Mutations in an antibody Fv against a Kosakonia DUF5615 domain-containing protein

The binder, an antibody Fv, covered a face of the Kosakonia DUF5615 domain-containing protein formed largely by strands, with flanking loops and a small helical patch. All structures and binding effects described here were computed, and only experiments could confirm them.

Target sequence: MTSNKRWLSFILAEEGTFDALLCKFERAFQQPLICRDDKGRYIARAVCQDFEIQVIDKQDRLSELLCDEHYVLDVIIASDDHFNEAFEARIKALLSDHAIQWTRRRWAPHSLS

Starting binder: VH: EVQLVESGGGLVQPGGSLRLSCAASGFTSDNLFTHWVRQAPGKGLEWVGWILQDDGQTDYADSVKGRFTISADTSKNTAYLQMNSLRAEDTAVYYCARTRILKPYWGQGTLVTVSS VL: DIQMTQSPSSLSASVGDRVTITCRASQDIDEDLAWYQQKPGKAPKLLIYSADLLDSGVPSRFSGSGSGTDFTLTISSLQPEDFATYYCQQDFASPLTFGQGTKVEIK

Computed backbone of the complex, before any changes:
């Protein structure tokens, strides 16, 4: 049986500190976020009931690579039950309800059809 | 400045094999794609395939399916392109590019020449 | 597979001209389009990603627009260093595909 890891990413338009942003996400998703230092980039993760999230700091302290000027949210799904427009709309509504601003979103590795 | 370094290019006979490497410093591994893209002399750009560095999912262009395999070693921040059953039309400069969400970062390319 | 069609295939222009290159996708690709510049013997250089986001260090005379199927790269005032080949590329779905390229030459 083949694993089908997929995720929905958002480029966030938040200006505050990483800690302030994590507080918003803990309230929005009602889960504690556990922060780790991943090779000079802070990444905070939460396991929700049927998906995971990770929030990625805009600063990479060891390299110039990847998302240097933007915080990122990844919503990671383990099954295709959430690979649809309804789930995407649910996440967008949750972000909007908690004043979490974003500019771009995309599914990966494959887009919805 | 981001530095992706391709290596392993060279001259090989038709039917032969070659393995390319794409190494980078400072990459995180989460949800990171490595793409291979090639450009035949005087031609445009052609996507070859990608690997998701942390879980090993891959996808390939039809022109290389069954002959090329992409793999990754996350402990070395490296991806590989194994090329088997090479043909003259596989002659190209091979680039790697890495993307997490929107913005791709490109290497400088390595030349593969398939000729008798 | 998503086909990317660029227009024109080539053009001649003078320094200071406004240059417009179009890219059409065979299906809706949202904003998942990049523009590249390539000079002979060099790797492609990213100019624009996500249809209209300018890469760091790219001069502001470059701009991108569009969503869905029709996309445009504009150079507001062509400079000598802008004579190159330009490619669009979709990253909406595998296989990732490039346009055939647009060569911008000095008049």
């Amino acid at each position: 049986m083949t694993s089908n890891k997929r995720w929905l990413s958002f480029i966030l338009a938040e200006e505050g500190t990483f800690d302030a942003l994590l507080c918003k996400f803990e309230r929005a998703f009602q889960q504690p976020l556990i922060c780790r230092d991943d090779k000079g980039r802070y990444i905070a993760r939460a396991v929700c009931q049927d998906f995971e999230i990770q929030v990625i700091d805009k600063q990479d302290r060891l390299s110039e690579l990847l998302c240097d000027e933007h915080y990122v949210l990844d919503v990671i799904i383990a099954s295709d039950d959430h690979f649809n427009e309804a789930f995407e709309a649910r996440i967008k509504a949750l972000l909007s309800d908690h004043a979490i601003q974003w500019t771009r979103r995309r599914w990966a590795p494959h887009s919805l059809s | 400045e981001v530095q992706l370094v391709e290596s392993g290019g060279g001259l090989v006979q038709p039917g032969g094999s070659l393995r390319l490497s794409c190494a980078a410093s400072g990459f995180t591994s989460d949800n990171l794609f490595t793409h291979w893209v090639r450009q035949a002399p005087g031609k445009g750009l052609e996507w070859v395939g990608w690997i998701l560095q942390d879980d090993g999912q891959t996808d390939y262009a039809d022109s290389v399916k069954g002959r090329f395999t992409i793999s990754a070693d996350t402990s070395k921040n490296t991806a590989y392109l194994q090329m088997n059953s090479l043909r003259a039309e596989d002659t190209a400069v091979y680039y790697c590019a890495r993307t997490r969400i929107l913005k791709p970062y490109w290497g400088q390319g390595t030349l593969v020449t398939v000729s008798s | 597979d998503i086909q990317m069609t660029q227009s024109p295939s080539s053009l001649s222009a003078s320094v200071g001209d406004r240059v417009t290159i179009t890219c059409r996708a065979s299906q809706d690709i949202d904003e998942d389009l990049a523009w590249y510049q390539q000079k002979p013997g060099k790797a492609p250089k990213l100019l624009i990603y996500s249809a209209d986001l300018l890469d760091s260090g790219v001069p502001s005379r470059f701009s991108g627009s569009g969503s869905g199927t029709d996309f445009t790269l504009t150079i507001s005032s062509l400079q000598p260093e802008d004579f190159a080949t330009y490619y669009c590329q979709q990253d909406f779905a595998s296989p990732l595909t490039f346009g055939q390229g647009t060569k911008v030459e000095i008049k």

Numbering is sequential along each chain rather than by an antibody scheme. Initially, the heavy chain lay over target Trp7, Ser9 and Ile11 and formed salt bridges with Lys5 and Arg45, while light-chain aspartates paired with target Arg104, Arg105 and Arg106. Each mutant was built on, and compared with, the best design so far, called the incumbent.

(1) Heavy-chain Thr28→Ser was combined with light-chain Glu31→Tyr. The threonine had grazed target Asp38, and the glutamate had no steady contact. The pair was predicted to favor binding and became the incumbent. Ser28 hydrogen-bonded to Asp38, and Tyr31 packed against target Arg104. Aromatic rings lie well against arginine side chains, but either new contact could have supplied the gain.

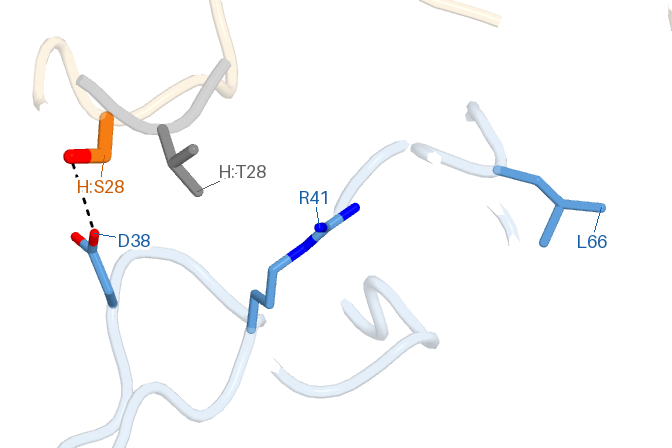
Heavy-chain Thr28→Ser near target Asp38, Arg41 and Leu66, with the old side chain gray, the new one orange and target residues blue. These views use one predicted model apiece and draw its polar contacts as dashes; a bond that most other predictions lack is treated as absent in the text.

(2) Heavy-chain Ile101→Ser accompanied light-chain Ala93→Ser. The isoleucine had packed on target Ser9, Ile11 and Arg106, with a backbone hydrogen bond to the last; the alanine had brushed target Ser111. The computed verdict was neutral for binding, and the incumbent stayed. Ser101 instead hydrogen-bonded to target Asp68, perhaps offsetting the lost packing, while Ser93 remained peripheral.

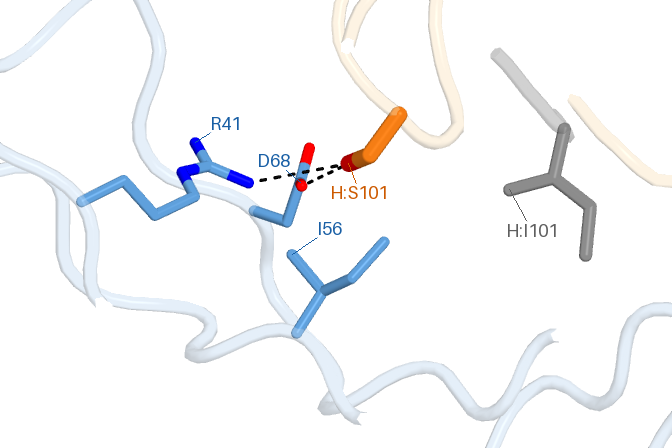
Heavy-chain Ile101→Ser with target Arg41, Ile56 and Asp68, the old binder overlaid on the new pose.

(3) Light-chain Asp30→Met and Asp52→Ser replaced residues that had formed salt bridges with target Arg105 and Arg104, respectively. In the model, this mutant performed on par with the incumbent and was not kept. Met30 packed on Arg105 and Ser52 hydrogen-bonded to Arg104, suggesting that uncharged contacts could stand in for these ion pairs.

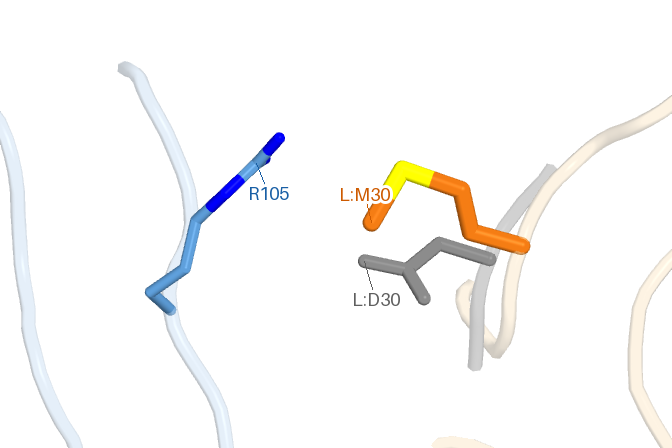
Light-chain Asp30→Met beside target Arg105.

(4) Heavy-chain Ser28→Arg and light-chain Ala93→Arg altered residues that had, respectively, hydrogen-bonded to target Asp38 and grazed target Ser111. Predicted binding was worse than the incumbent's. Arg93 hydrogen-bonded to Ser111 and the target Leu112 backbone. Arg28 packed on target Ile43 but lost the Asp38 bond and approached target Arg41, so repulsion between like charges may have contributed.

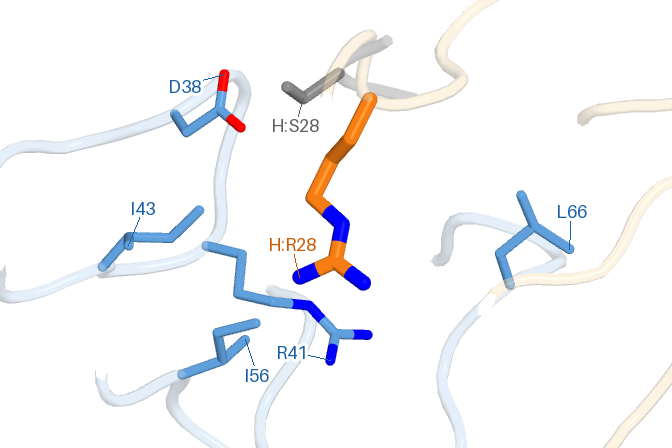
Heavy-chain Ser28→Arg among target Asp38, Arg41, Ile43, Ile56 and Leu66.

(5) Heavy-chain Leu102→Glu was paired with light-chain Tyr49→Leu. The leucine had packed on target Ile11, and the framework tyrosine had lightly touched target Glu69 and His70. No change in affinity was predicted, and the incumbent stood. Glu102 hardly reached Ile11, Leu49 made no steady contact, and heavy-chain Asp30 lost its salt bridges. The contacts did not explain this tolerance.

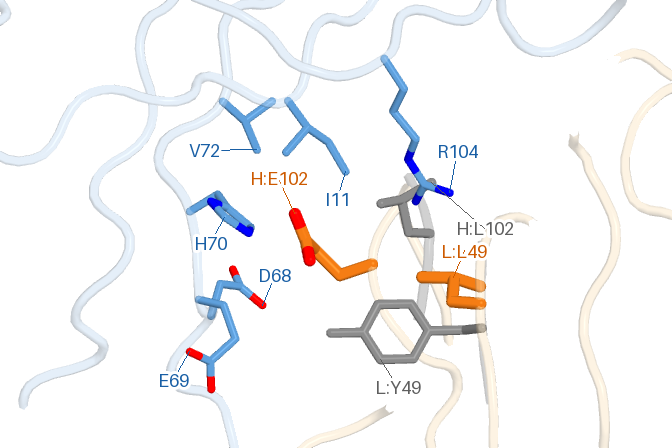
Heavy-chain Leu102→Glu and light-chain Tyr49→Leu near target Ile11, Asp68, Glu69 and His70.

(6) The light chain received Asp55→Asn, Asp91→Glu and Ala93→Ser. Asp55 had no steady contact, Asp91 had held target Arg106 by a salt bridge and a backbone hydrogen bond, and Ala93 had skimmed target Ser111. Together they were predicted to favor binding, and all were carried forward. Glu91 kept both bonds, while Asn55 and Ser93 made no steady contact. Elsewhere, heavy-chain Arg100 gained a salt bridge with target Asp38. The longer acid may have allowed a better fit, but its effect was not isolated.

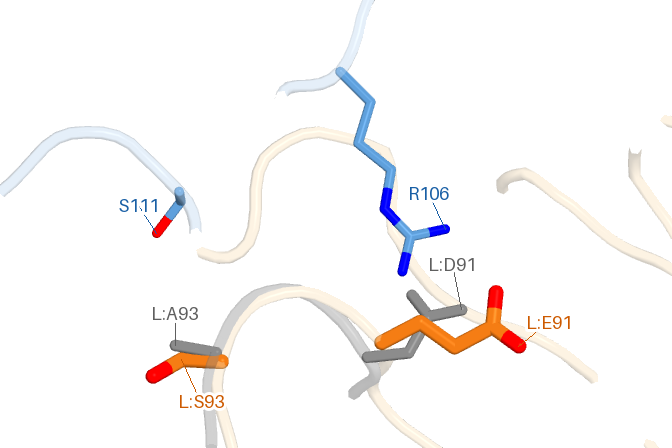
Light-chain Asp91→Glu and Ala93→Ser with target Arg106 and Ser111.

(7) Heavy-chain Leu52→Ile and light-chain Phe92→Asn replaced residues packed on target Trp7 and Ser111, respectively. The computed verdict was destabilizing for binding. Ile52 touched both Trp7 and target Pro109, Asn92 hydrogen-bonded to Ser111, and heavy-chain Arg100 lost its bridge to target Asp38. Branching nearer the backbone at position 52 or loss of the ring at 92 could have been responsible.

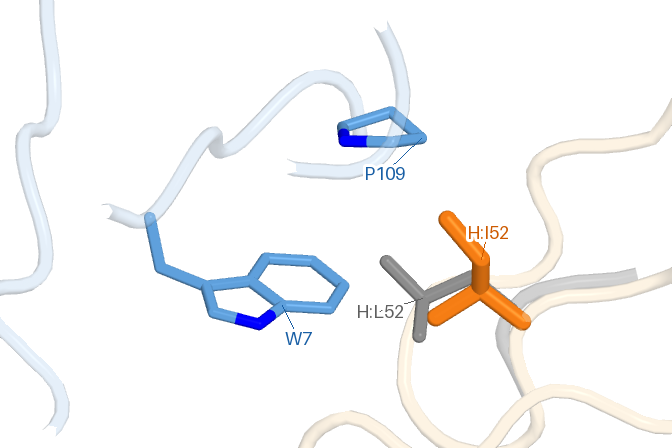
Heavy-chain Leu52→Ile beside target Trp7 and Pro109.

(8) Heavy-chain Asp55→Glu was combined with light-chain Phe92→Leu. The aspartate had hydrogen-bonded to target Ser3 and packed on Ser3 and Lys5; the phenylalanine had rested on target Ser111. This mutant was predicted to perform far worse than the incumbent. Glu55 kept the hydrogen bond and the Lys5 contact, and Leu92 still packed on Ser111, so the contacts left the large drop unexplained.

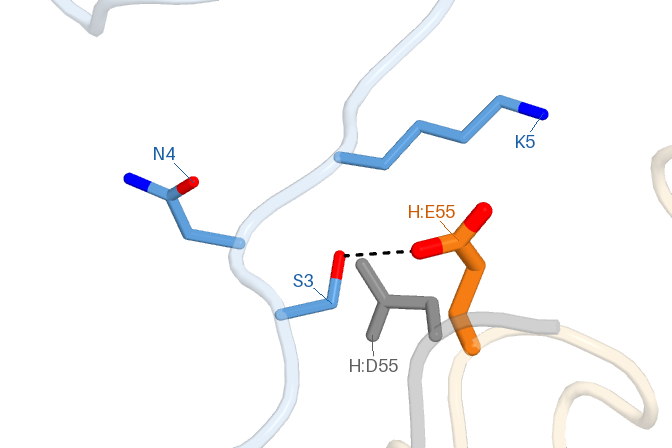
Heavy-chain Asp55→Glu near target Ser3, Asn4 and Lys5.

(9) Heavy-chain Asp55→Glu was next paired with heavy-chain Ile101→Met. Asp55 had contacted target Ser3 and Lys5, and Ile101 had packed on target Ile56 and Val72. Relative to the incumbent, modelled binding was far worse. Glu55 retained its contacts and Met101 spread over target Ser9, Phe10, Ile11 and Val72, but neighboring heavy-chain Asp54 lost its salt bridge with Lys5. Both mutants carrying Glu55 had fallen sharply, implicating the longer side chain, although it was never tested alone.

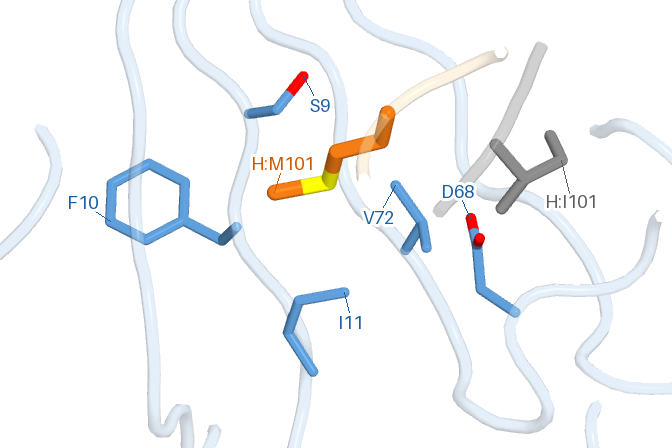
Heavy-chain Ile101→Met with target Ser9, Phe10, Ile11 and Val72, the old binder overlaid on the new pose.

(10) Heavy-chain Asp30→Ala and light-chain Asp52→Gly replaced acids that had formed salt bridges, the first with target Lys5 and Arg45 and the second with target Arg104. The predicted outcome was a loss of affinity. Ala30 only grazed target Arg45 and Gln54, and Gly52 scarcely met Arg104. Unlike the substitutions in mutant 3, these offered little in place of the ion pairs, which probably mattered.

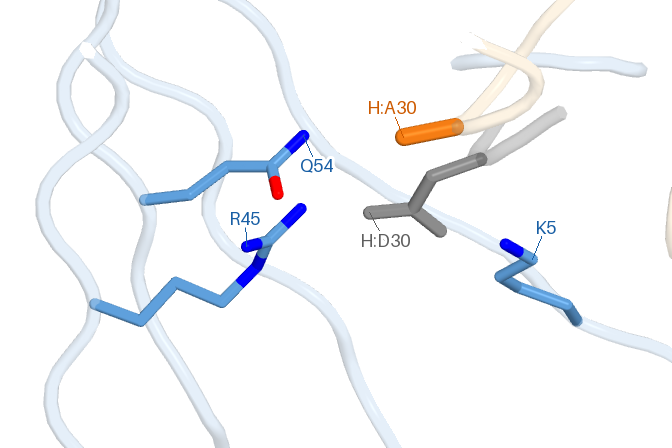
Heavy-chain Asp30→Ala near target Lys5, Arg45 and Gln54.

(11) The heavy chain received Gly26→Trp and Leu52→Met. The glycine had brushed target Lys39, and the leucine had packed on target Trp7. The pair was predicted to disfavor binding strongly. Trp26 reached target Leu66, and Met52 touched Trp7 and target Pro109, but heavy-chain Phe27 lost its backbone bond to Lys39 and heavy-chain Phe33 left Trp7. Either the bulky ring or the longer methionine may have unsettled these neighbors.

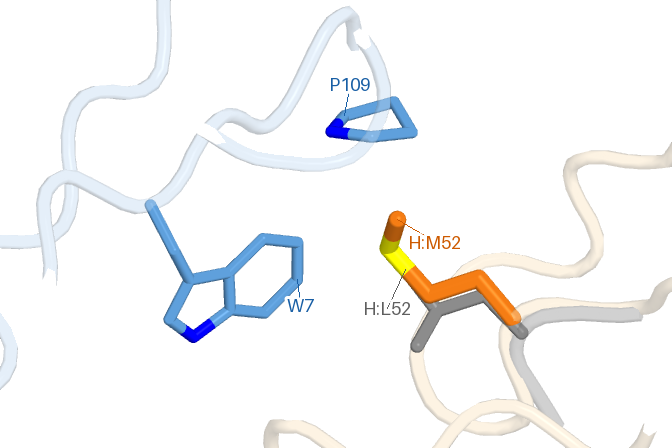
Heavy-chain Leu52→Met beside target Trp7 and Pro109.

(12) Heavy-chain Phe33→Arg accompanied light-chain Asp52→Asn and Ser56→Leu. Phe33 had packed on target Trp7 and Pro109, Asp52 had paired with target Arg104, and Ser56 had hydrogen-bonded to target Glu69. The computed verdict was destabilizing for binding. The pose shifted, with Asn52 hydrogen-bonding to Arg104 and Leu56 packing on Glu69. Arg33 bonded to the Pro109 backbone but sat near target Arg106; exchanging aromatic packing for a like charge plausibly contributed.

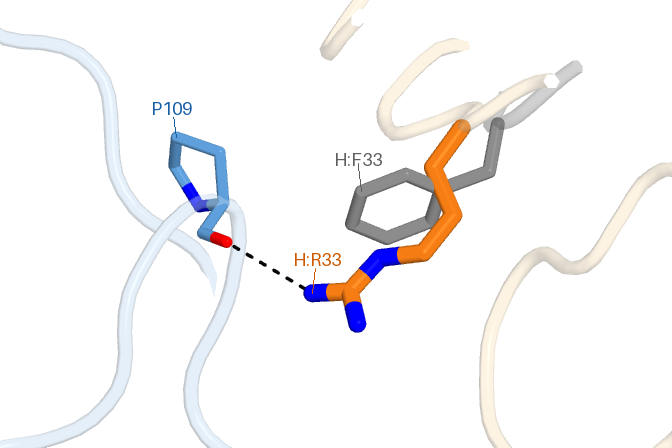
Heavy-chain Phe33→Arg with target Pro109, the old binder overlaid on the new pose.

(13) Heavy-chain Gly26→Asn was paired with light-chain Phe92→Tyr. The glycine had grazed target Lys39, and the phenylalanine had packed on target Ser111. In the model, the mutant performed on par with the incumbent, which was retained. Asn26 stayed marginal, near target Lys39 and Ser63, and Tyr92 preserved the packing. Mutants 7 and 8 had lacked a ring at position 92, consistent with an aromatic preference there, though each carried another mutation.

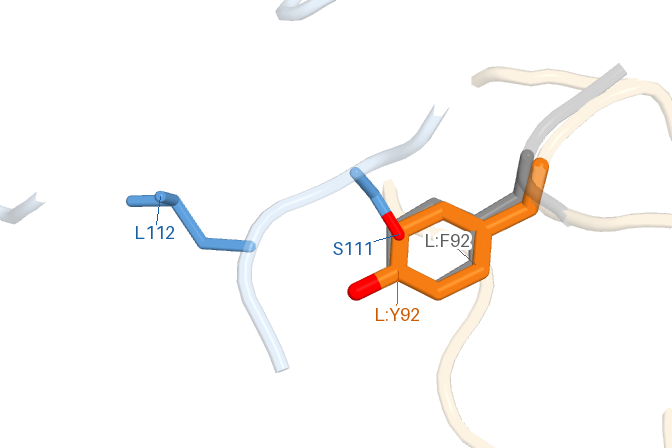
Light-chain Phe92→Tyr beside target Ser111 and Leu112.

(14) Heavy-chain Leu102→Phe was combined with light-chain Leu96→Tyr. Leu102 had packed on target Ile11, Asp68 and Val72, whereas Leu96 had no steady contact. Predicted binding was better than the incumbent's, and both mutations were carried forward. Phe102 lay across target Ser9, Phe10, Ile11 and Arg106, and Tyr96 hydrogen-bonded to the target Pro109 backbone. Elsewhere, heavy-chain Ser29 took over hydrogen bonding to target Asp38, and heavy-chain Asp30 lost its bridge to target Arg45. The broad ring, the new bond to Pro109, or both may have helped.

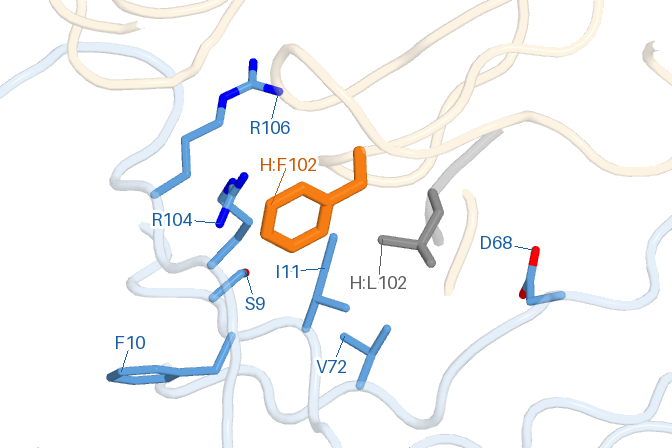
Heavy-chain Leu102→Phe among target Ser9, Phe10, Ile11 and Arg106.

(15) The heavy chain received Asp30→Glu and Lys103→Arg. Asp30 had by then been resting on target Ile43 and Ile56, and Lys103 had formed salt bridges with target Asp68 and Glu69. A loss of affinity was predicted. Glu30 kept its packing but approached the like-charged target Asp38. Arg103 engaged Asp68 and the target Cys67 backbone but gave up Glu69, as did light-chain Tyr49 and Ser56. Either the repulsion or the release of Glu69 could account for the result.

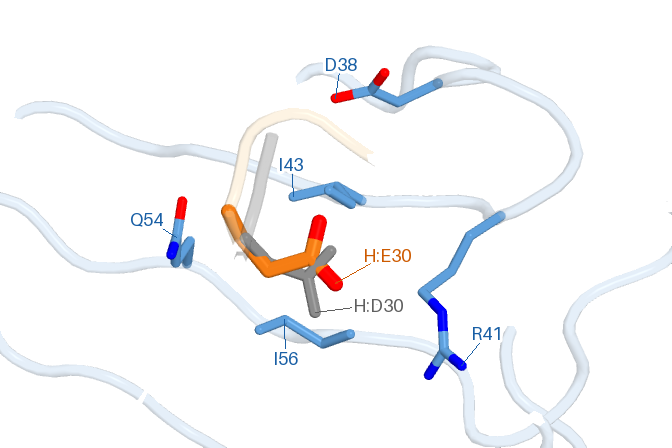
Heavy-chain Asp30→Glu near target Asp38, Arg41, Ile43 and Ile56.

(16) Heavy-chain Asn31→Glu accompanied heavy-chain Ile101→Ser. Asn31 had no steady contact; Ile101 had packed on target Trp7, Ser9, Arg106 and Ala108 and hydrogen-bonded to Arg106 through the backbone. The pair was predicted to be binding-neutral and was not kept. Glu31 remained unengaged, while Ser101 touched target Val72 and kept the backbone bond. As in mutant 2, the isoleucine side chain appeared dispensable.

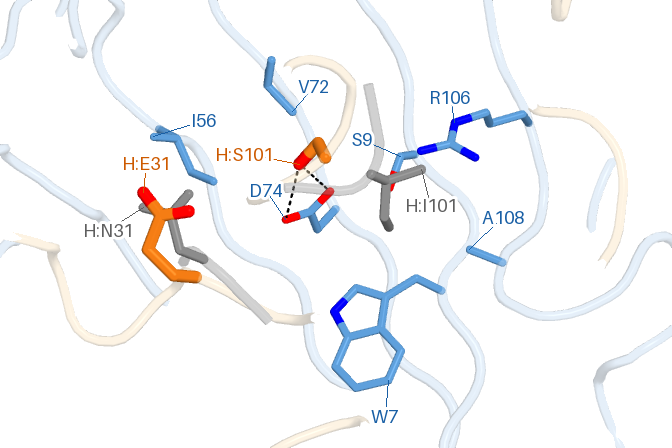
Heavy-chain Ile101→Ser and Asn31→Glu near target Trp7, Ser9, Val72 and Arg106.

(17) Heavy-chain Ile101→Thr was paired with light-chain Ser50→Thr. Ile101 had made the contacts just described, and Ser50 had packed on target Arg104 with a backbone hydrogen bond. The computed verdict was neutral for binding, leaving the incumbent in place. Thr101 kept only its backbone bond to target Arg106, and Thr50 reproduced the serine's contacts. Heavy-chain Phe102 gained packing on target Val72, possibly compensating for the smaller neighbor.

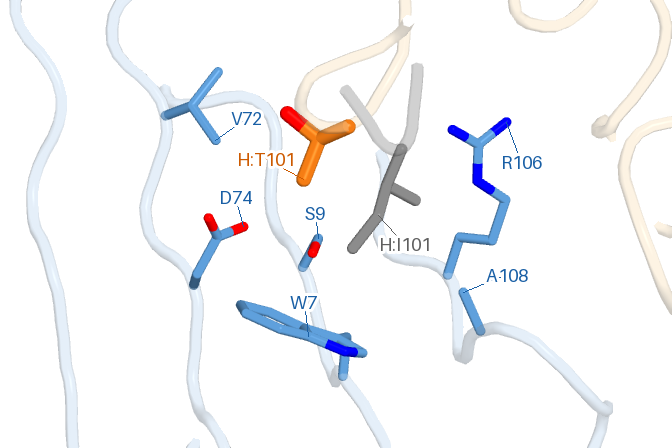
Heavy-chain Ile101→Thr near target Trp7, Ser9, Arg106 and Ala108.

(18) The light chain received Asp32→Asn, Ser50→Ala and Leu54→Ile. Asp32 had packed on target Arg106, Ser50 had held target Arg104 as before, and Leu54 had brushed target Glu69. This mutant was predicted to perform on par with the incumbent and was not adopted. All three replacements kept those contacts, suggesting that neither the charge at position 32 nor the hydroxyl at 50 was essential.

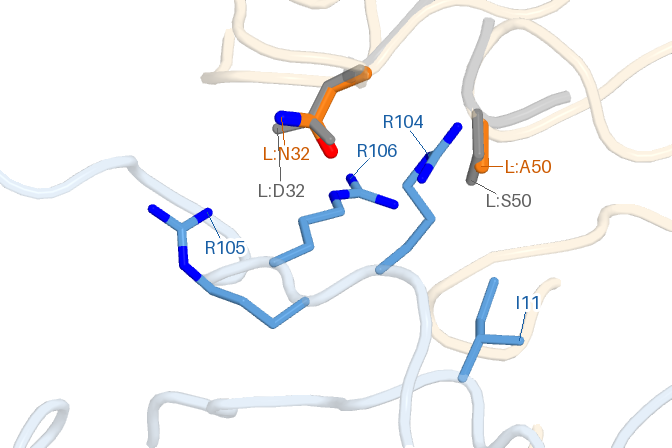
Light-chain Ser50→Ala and Asp32→Asn with target Ile11, Arg104, Arg105 and Arg106.

The best design overall was mutant 14, predicted to bind far better than the starting Fv, with a confidently modelled interface. It carried heavy-chain Thr28→Ser and Leu102→Phe and light-chain Glu31→Tyr, Asp55→Asn, Asp91→Glu, Ala93→Ser and Leu96→Tyr.

Final binder: VH: EVQLVESGGGLVQPGGSLRLSCAASGFSSDNLFTHWVRQAPGKGLEWVGWILQDDGQTDYADSVKGRFTISADTSKNTAYLQMNSLRAEDTAVYYCARTRIFKPYWGQGTLVTVSS VL: DIQMTQSPSSLSASVGDRVTITCRASQDIDYDLAWYQQKPGKAPKLLIYSADLLNSGVPSRFSGSGSGTDFTLTISSLQPEDFATYYCQQEFSSPYTFGQGTKVEIK

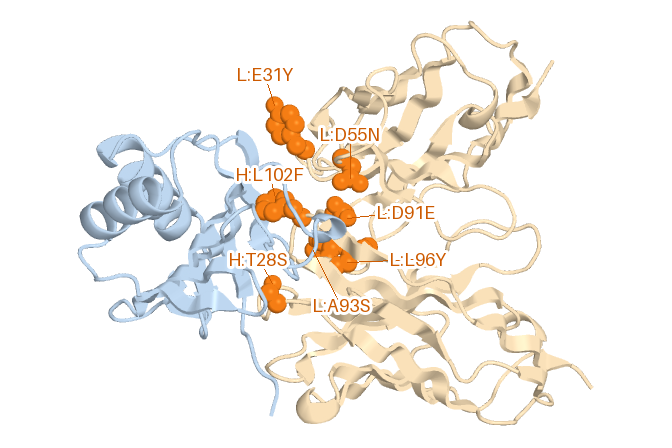
The final complex, with the target pale blue, the binder pale orange and side chains differing from the start as orange spheres.

Because mutations were always grouped, preferences at single positions remained inferences. At the center of the site, the predictions favored nonpolar cover: heavy-chain Phe102 over target Ser9 to Ile11, heavy-chain Leu52 on target Trp7, and heavy-chain Phe33 against target Pro109. Heavy-chain position 101 tolerated small polar residues. Along target Arg104 to Arg106, they favored light-chain Tyr31 and Glu91, while the aspartates at light-chain 30 and 52 could give way to residues that maintained contact. The target loop from Pro109 to Ser111 suited light-chain aromatics at 92 and 96.

At the margins, the predictions favored a small serine at heavy-chain 28 near target Asp38, short acids at heavy-chain 30 and 55, and heavy-chain Lys103 spanning target Asp68 and Glu69. They argued against placing arginine near target Arg41 or Arg106, lengthening those two acids, putting tryptophan at heavy-chain 26, replacing heavy-chain Leu52, or removing salt bridges with nothing in their place.